# Shaping a minibinder for a VapC family toxin

The target is a VapC family toxin from a type II toxin-antitoxin system of an Omnitrophica bacterium.

Target sequence: MISKTRPNTSTTKDAATVLVDTDVLIWCMRGNDKARRALNRLKTYAVSSVTVMELIQGARSRRELKAIKAFLAQPQIVHHVMDVPVTVKALSFLESFALSHGMMMADALVAATARCADLCVFTGNAGDYRFIPGLKIRRFTL

Starting minibinder, 91 residues: MSLKELLKKEIEELIEESNNKEEAKVFKKLLKSVSDSINDSQALANVLVQGVFLAAGLYEKRGMSEKDADKLIDKVEAAAKKAKRKFRRQQ

This is the structural model for those sequences.
Amino acid sequence: MISKTRPNTSTTKDAATVLVDTDVLIWCMRGNDKARRALNRLKTYAVSSVTVMELIQGARSRRELKAIKAFLAQPQIVHHVMDVPVTVKALSFLESFALSHGMMMADALVAATARCADLCVFTGNAGDYRFIPGLKIRRFTL
Amino acid sequence: MSLKELLKKEIEELIEESNNKEEAKVFKKLLKSVSDSINDSQALANVLVQGVFLAAGLYEKRGMSEKDADKLIDKVEAAAKKAKRKFRRQQ
């Protein structure tokens, strides 16, 4: 078993309680004032590796890719990886909701990340998640 | 003077110097983004990413040629470099 010593919390960085979905980040990067201010109010927030991959995949140029990487490197953005617990939970969500609700793979992984880390999903597409029992959701509206 | 405040000044200069209506609209959005940012890191990251995305959006919608979009991005990157250089000199 690999263990890590956490730094003492004497630093003032707050723990992330919100997992920001891809759509809100895209609106912020496009200069939408409401999205930008909403993210500012969070101070610290999490993103899933799936969201990072979606943003990178959507880059239309090396200039966009460089800018996306610099944005995601901000110290207030906490990155959550798709580890074994998240993968298992996402599979369970897809087994339960893919046929009944058309759940997509990326949404299953975001929801699983939030469930495993006890985070609230901050999304403009709350309908993609609302059918998942017990999932904390905060809706972003334009 | 903070990096955020130096960046605001550089963007204000871009607005004053701009001869392109669509370009000036982008710079005004960037100025608002810097003004609303809570620290230097956020201000710099947002300006750079939003400059690129807004310019690309204008090109895609034919609001700006590719050449003019690239020039806009160059101006934003140069403004950020200039602000960072001035900030280091104050150290």
């Amino acid at each position: 078993m690999i263990s890590k010593t956490r730094p003492n919390t004497s630093t003032t960085k707050d723990a992330a309680t919100v997992l920001v979905d891809t759509d809100v980040l895209i609106w912020c990067m496009r200069g939408n004032d409401k999205a930008r201010r909403a993210l500012n109010r969070l101070k610290t927030y999490a993103v899933s590796s799936v969201t990072v991959m979606e943003l990178i995949q959507g880059a239309r140029s090396r200039r966009e890719l460089k800018a996306i990487k610099a944005f995601l490197a901000q110290p207030q953005i906490v990155h959550h990886v798709m580890d074994v617990p998240v993968t298992v939970k996402a599979l369970s969500f897809l087994e339960s909701f893919a046929l009944s609700h058309g759940m997509m793979m990326a949404d299953a992984l975001v929801a699983a990340t939030a469930r495993c880390a006890d985070l609230c999903v901050f999304t403009g597409n709350a309908g993609d998640y609302r059918f998942i029992p017990g999932l904390k959701i905060r809706r972003f509206t334009l | 003077m903070s990096l955020k405040e130096l960046l605001k000044k550089e963007i204000e200069e871009l607005i004053e110097e701009s001869n392109n209506k669509e370009e000036a609209k982008v710079f005004k959005k960037l100025l608002k983004s810097v003004s609303d940012s809570i620290n230097d890191s956020q201000a710099l990251a947002n300006v750079l990413v939003q400059g690129v995305f807004l310019a690309a959006g204008l090109y895609e919608k034919r609001g700006m040629s590719e050449k003019d979009a690239d020039k806009l991005i160059d101006k934003v990157e140069a403004a950020a470099k200039k602000a960072k250089r001035k900030f280091r000199r104050q150290q």

The target site is mostly helical. It combines a hydrophobic patch (M29, A67, I68, F71) with many arginines (R30, R36, R37, R60, R63) and the acidic D33 and E64. All structures and binding outcomes here are predictions, untested by experiment.

Each design is made from, and compared with, the current lead, initially the starting minibinder.

## 1. D36E

Binder D36, in helix 2, packs against target R36, forms a salt bridge with it, and makes a backbone hydrogen bond to target N40. The swap to glutamate is predicted to boost binding greatly, and this design becomes the current lead.

E36 keeps the hydrogen bond and pairs with both target R36 and R37. The extra methylene probably brings the carboxylate within reach of R37.

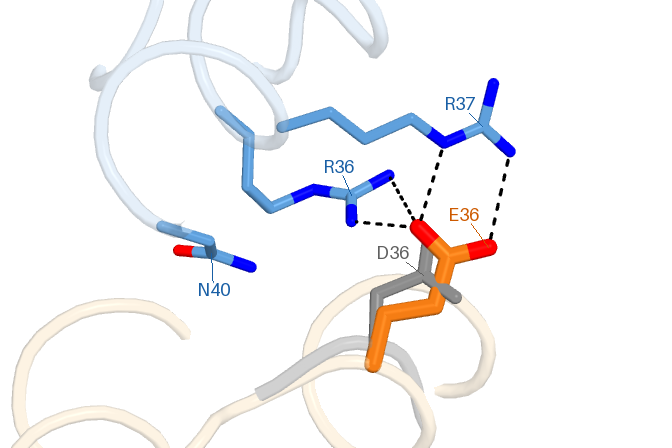
D36E, with the old side chain in gray, the new one in orange, and target R36, R37 and N40 in blue. Each close-up shows one of several predicted models, with close polar atoms joined by dashes; a bond that most other predictions lack is treated as absent in the text.

## 2. K32E, A45Y and F53H

Binder K32, in helix 2, pairs with target D33. In helix 3, A45 touches target Q74, and F53 lies against target M29, R30 and I68. Predicted binding is far weaker, so the swaps are dropped.

No reliable bound arrangement emerges. Charge reversal, crowding and lost hydrophobic packing could each contribute.

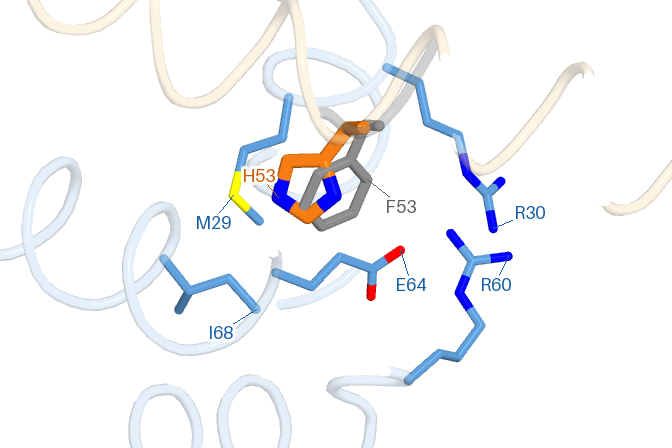
F53H, overlaid on the earlier design's pose, with target M29, R30, R60, E64 and I68.

## 3. K29R and E36A

In helix 2, binder K29 hydrogen-bonds to the backbone of target G31, while E36 engages target R36, R37 and N40. This design comes out far behind in the prediction and is set aside.

R29 preserves its hydrogen bond, but A36 merely rests against target R36. The missing salt bridges are the likelier cause, though the swaps are not separated.

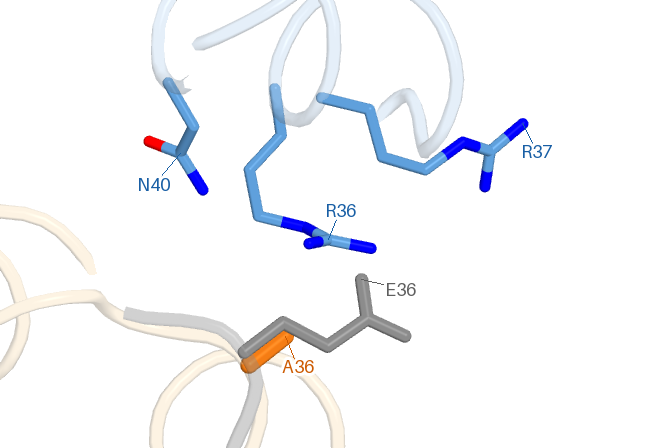
E36A beside target R36, R37 and N40.

## 4. N46V

Binder N46, in helix 3, only grazes target R36, F71 and Q74. With valine, the modelled interaction gets stronger, and the swap joins the current lead.

V46 itself just brushes target R36, but binder S33 gains a hydrogen bond to that arginine and binder A45 meets target F71. The benefit may be indirect, through better seating of neighbouring residues.

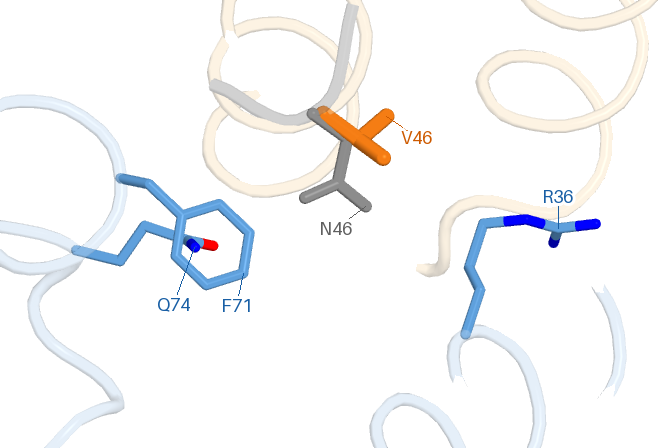
N46V with target R36, F71 and Q74.

## 5. I38L and E77N

Binder I38, in a loop, touches target K43, and E77, in helix 4, forms a salt bridge with target R63. Together the swaps are predicted to diminish binding sharply, leaving the current lead unchanged.

The binder cannot be placed with confidence. Removing the negative charge beside target R63 seems more disruptive than exchanging similar hydrophobic side chains.

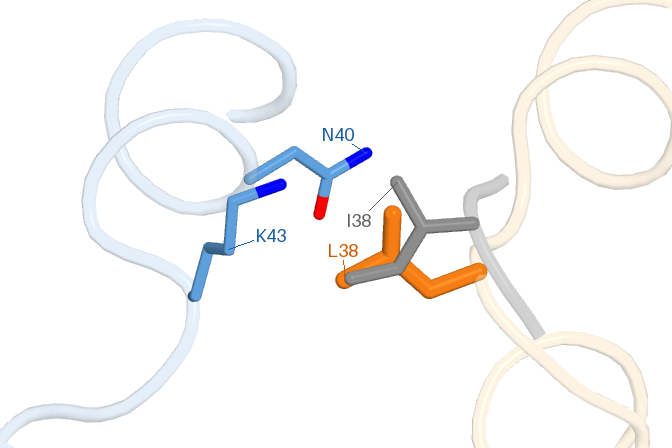
I38L near target N40 and K43.

## 6. K32Y

Binder K32 packs against target D33 and pairs with its charge, while also lying near the positive target R37. Tyrosine is predicted to weaken binding greatly and is not kept.

No dependable complex is modelled. The salt bridge probably outweighs the nearby repulsion, which also fits design 2.

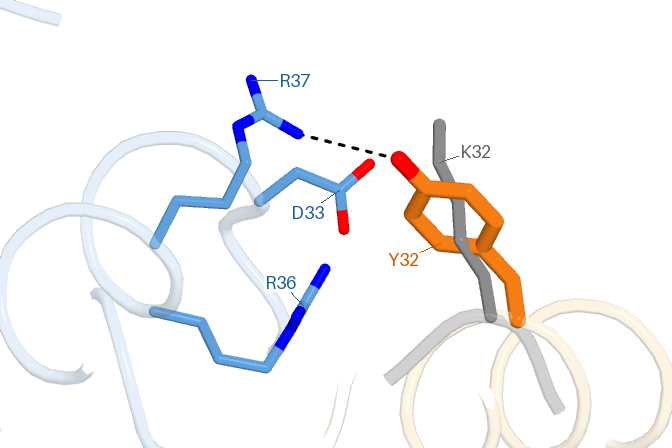
K32Y with target D33, R36 and R37.

## 7. V49A and L54M

In helix 3, binder V49 contacts target M29, A67 and F71, and L54 contacts target R30. The design comes out ahead in the prediction, and both swaps carry forward.

A49 touches only target M29, M54 stays against target R30, and binder F53 gains contact with target E64, although binder K29 loses its packing against target G31. A smaller residue and a more flexible one may let the helix settle better, but neither can be credited alone.

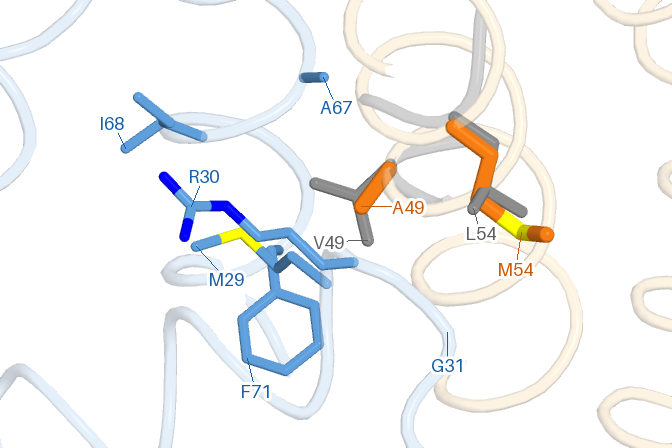
V49A and L54M among target M29, R30, G31, A67, I68 and F71.

## 8. S33E

Binder S33, in helix 2, sits against target R36 and hydrogen-bonds to it. With glutamate, the modelled interaction gets much weaker, so serine stays.

The binder's placement becomes uncertain. An acid beside arginine looks attractive, but it may be too large here or be repelled by target D33.

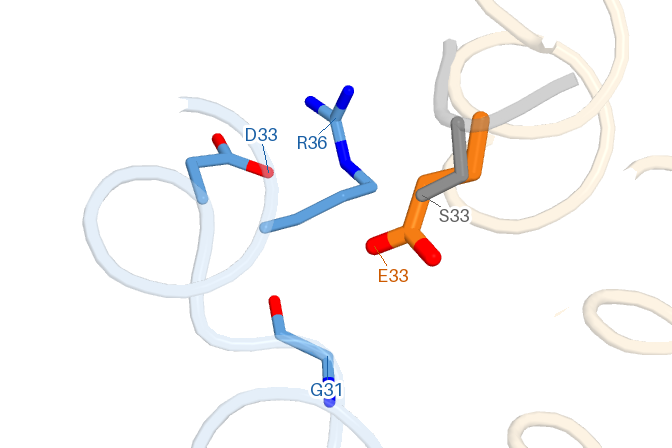
S33E with target G31, D33 and R36.

## 9. N39D

Binder N39 lies in a loop and has no lasting contact with the target. Predicted binding is weaker with aspartate, and the swap is discarded.

D39 makes no steady contact either, so the contacts do not explain this result.

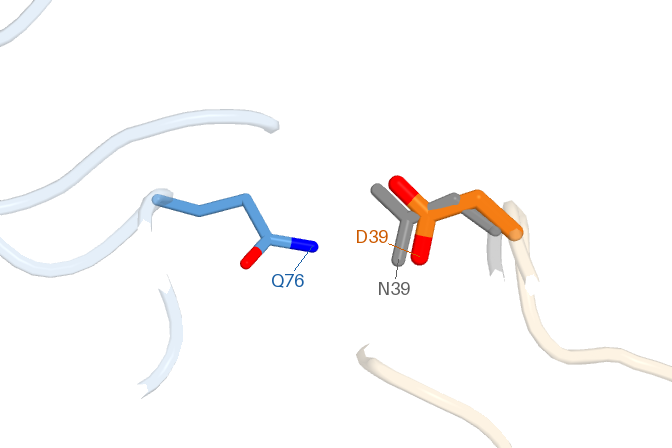
N39D with target Q76.

## 10. A49L and E77K

Binder A49 touches target M29, and E77 pairs with target R63. The design falls far behind the current lead in the prediction and is dropped.

No trustworthy pose results. Lysine would be expected to repel target R63, and leucine may crowd the hydrophobic patch, but their effects cannot be disentangled.

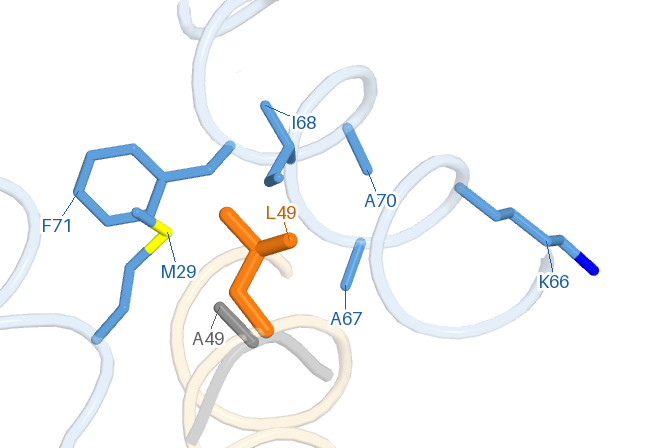
A49L, overlaid on the earlier design's pose, with target M29, A67, I68 and F71.

## 11. E77N

Binder E77, the partner of target R63, now changes alone. The swap is predicted to weaken binding greatly, so glutamate remains.

There is no reliable pose to inspect. Asparagine is shorter and neutral, suggesting that this salt bridge anchors helix 4. Its loss could be enough to account for designs 5 and 10.

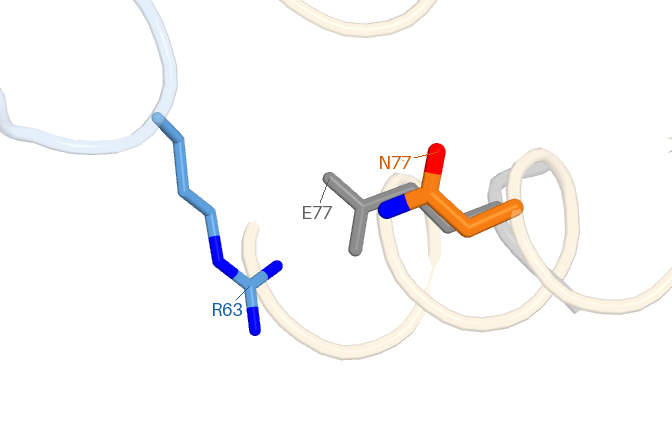
E77N beside target R63.

## 12. V52R and D74W

Binder V52, in helix 3, lies against target R63, E64 and A67, while D74, in helix 4, forms a salt bridge with target R63. Predicted binding is much weaker, and neither swap is kept.

The complex is no longer modelled confidently. Both swaps add bulk and make the surroundings of target R63 less negative, and either effect could be responsible.

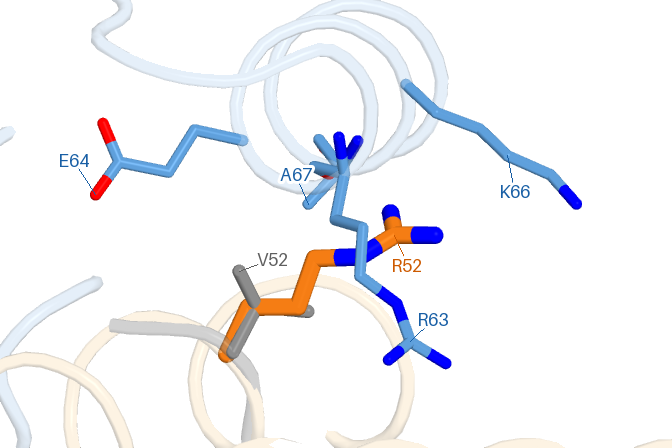
V52R, overlaid on the earlier design's pose, with target R63, E64, K66 and A67.

## 13. E16K

Binder E16, in helix 1, makes no consistent target contact. Reversing its charge leaves predicted binding about the same, and the current lead stands.

K16 also stays clear of the target, probably too distant for its charge to matter.

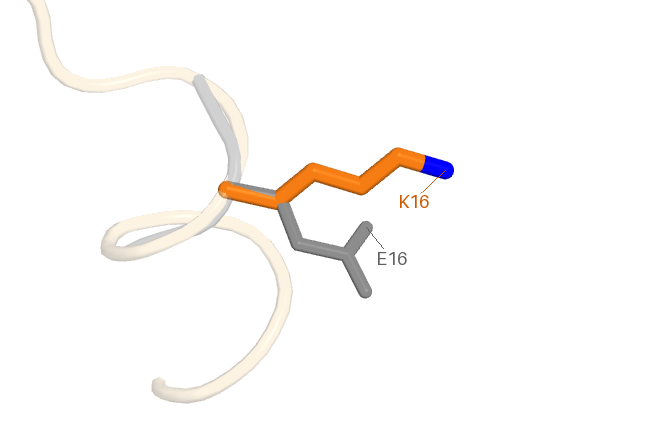
E16K, with no target residue close enough to draw.

## 14. A55G

Binder A55 belongs to helix 3 but does not engage the target. With glycine, the modelled interaction is essentially unchanged, and alanine is retained.

G55 gains no contacts. Glycine tends to destabilize helices, but no such cost is evident here.

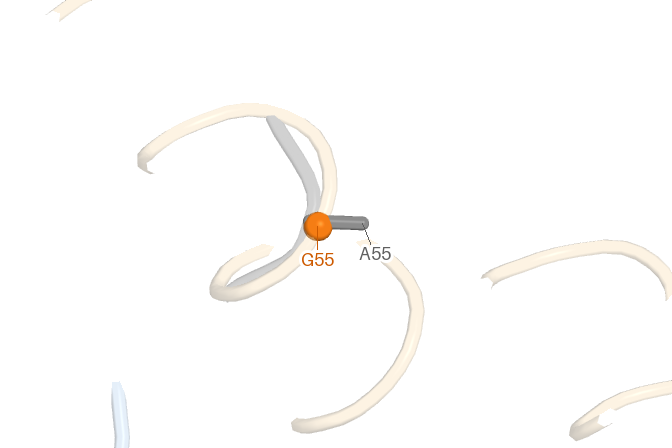
A55G, with no target residue within drawing range.

## 15. L48V, F53H and I73V

In helix 3, binder L48 skims target A67, and F53 contacts target M29, R30, E64 and I68. Binder I73, in helix 4, rests on target R63. The swaps are predicted to diminish binding and are not adopted.

Those contacts persist, H53 adds a backbone hydrogen bond to target R60, and binder E60 gains packing against that arginine. The contacts therefore do not explain the decline, though smaller or more polar side chains may bury less hydrophobic surface.

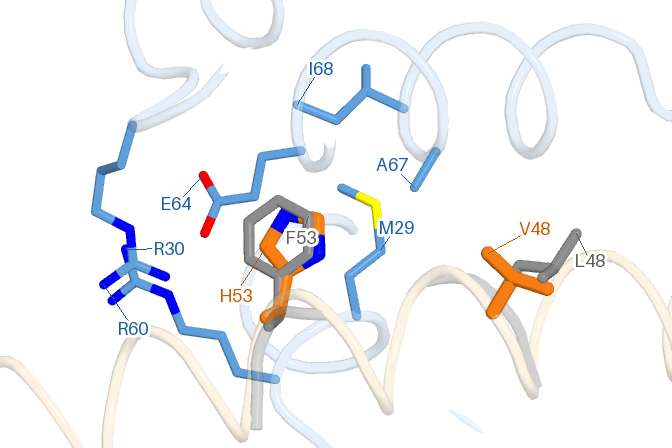
F53H and L48V with target M29, R30, R60, E64, A67 and I68.

## 16. F87A

Binder F87, late in helix 4, has no stable contact with the target. The design comes out about level in the prediction, so the current lead is kept.

A87 is likewise unengaged, suggesting that the ring contributes little to the interface.

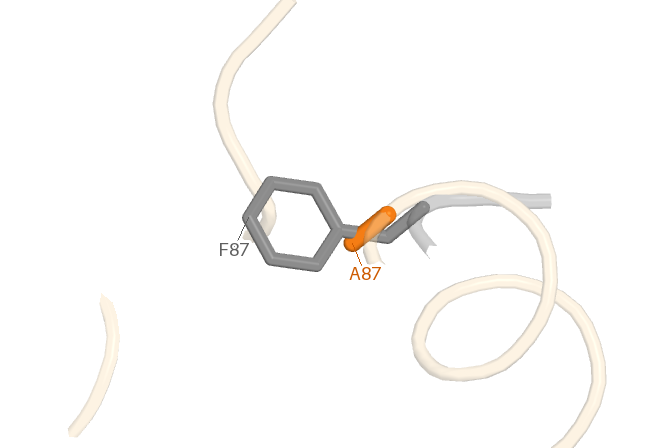
F87A, with no target residue near enough to show.

## 17. E60Y

Binder E60, in helix 3, forms a salt bridge with target R60 and sits near the similarly charged target E64. With tyrosine, the modelled interaction gets far weaker, and the swap is rejected.

No convincing placement is found. As at binder position 32, keeping a salt bridge appears to matter more than relieving repulsion, although the ring's bulk may also interfere.

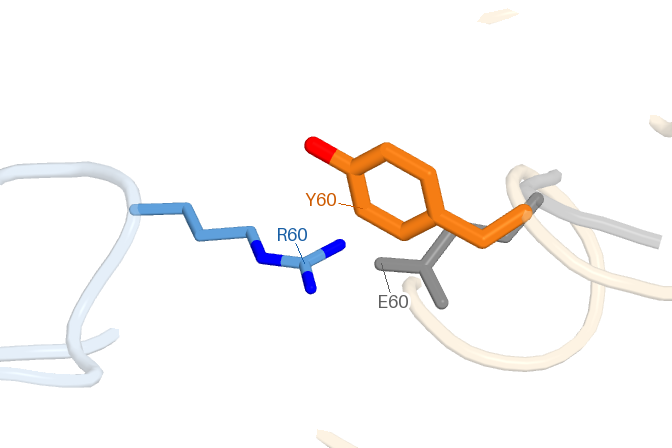
E60Y beside target R60.

## 18. I38L, A56R and G57D

Binder loop residue I38 lightly touches target N40. In helix 3, A56 grazes target E64, and G57 has no steady partner. The swaps are predicted to strengthen binding, and all are kept.

L38 packs against target N40, and D57 forms a salt bridge with target R30. R56 lies along target R60 and E64, pairs with the latter, and hydrogen-bonds to the backbone of target G58.

These gains presumably outweigh some lost packing elsewhere and new repulsions, with binder R56 near target R30 and R60, and binder K61 near target R30. No single swap can take the credit.

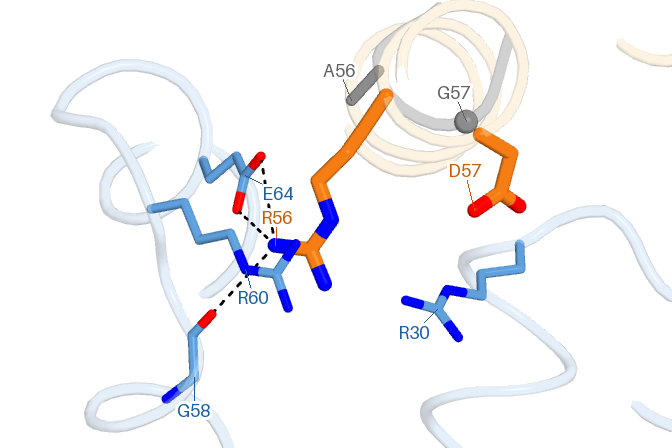
A56R and G57D with target R30, G58, R60 and E64.

## What this target wants from a binder

Design 18 is the best overall, with far stronger predicted binding than the start. It carries D36E, I38L, N46V, V49A, L54M, A56R and G57D.

Final sequence: MSLKELLKKEIEELIEESNNKEEAKVFKKLLKSVSESLNDSQALAVVLAQGVFMARDLYEKRGMSEKDADKLIDKVEAAAKKAKRKFRRQQ

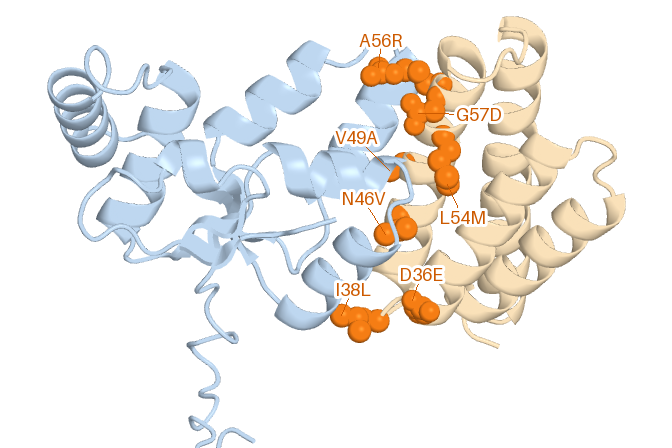
The final complex, with the target in pale blue, the binder in pale orange, and side chains that differ from the start as orange spheres.

The predictions favor acidic side chains that reach the target's arginines. Single swaps support binder E36 opposite target R36 and R37, binder E60 opposite target R60, and binder E77 opposite target R63. Binder D57 and D74 fit this pattern on less direct evidence. Target D33 and E64 are in turn matched by binder K32 and R56.

Around the hydrophobic patch, the favored binder combines an aromatic F53 with compact V46, A49 and V52 and a flexible M54, although only V46 is tested alone.

The predictions argue against removing or reversing paired charges, and more tentatively against bulk at binder positions 45, 49 and 52 or histidine at 53. They also discourage adding acid indiscriminately: binder positions 33 and 39 fare better with their small, neutral, polar side chains.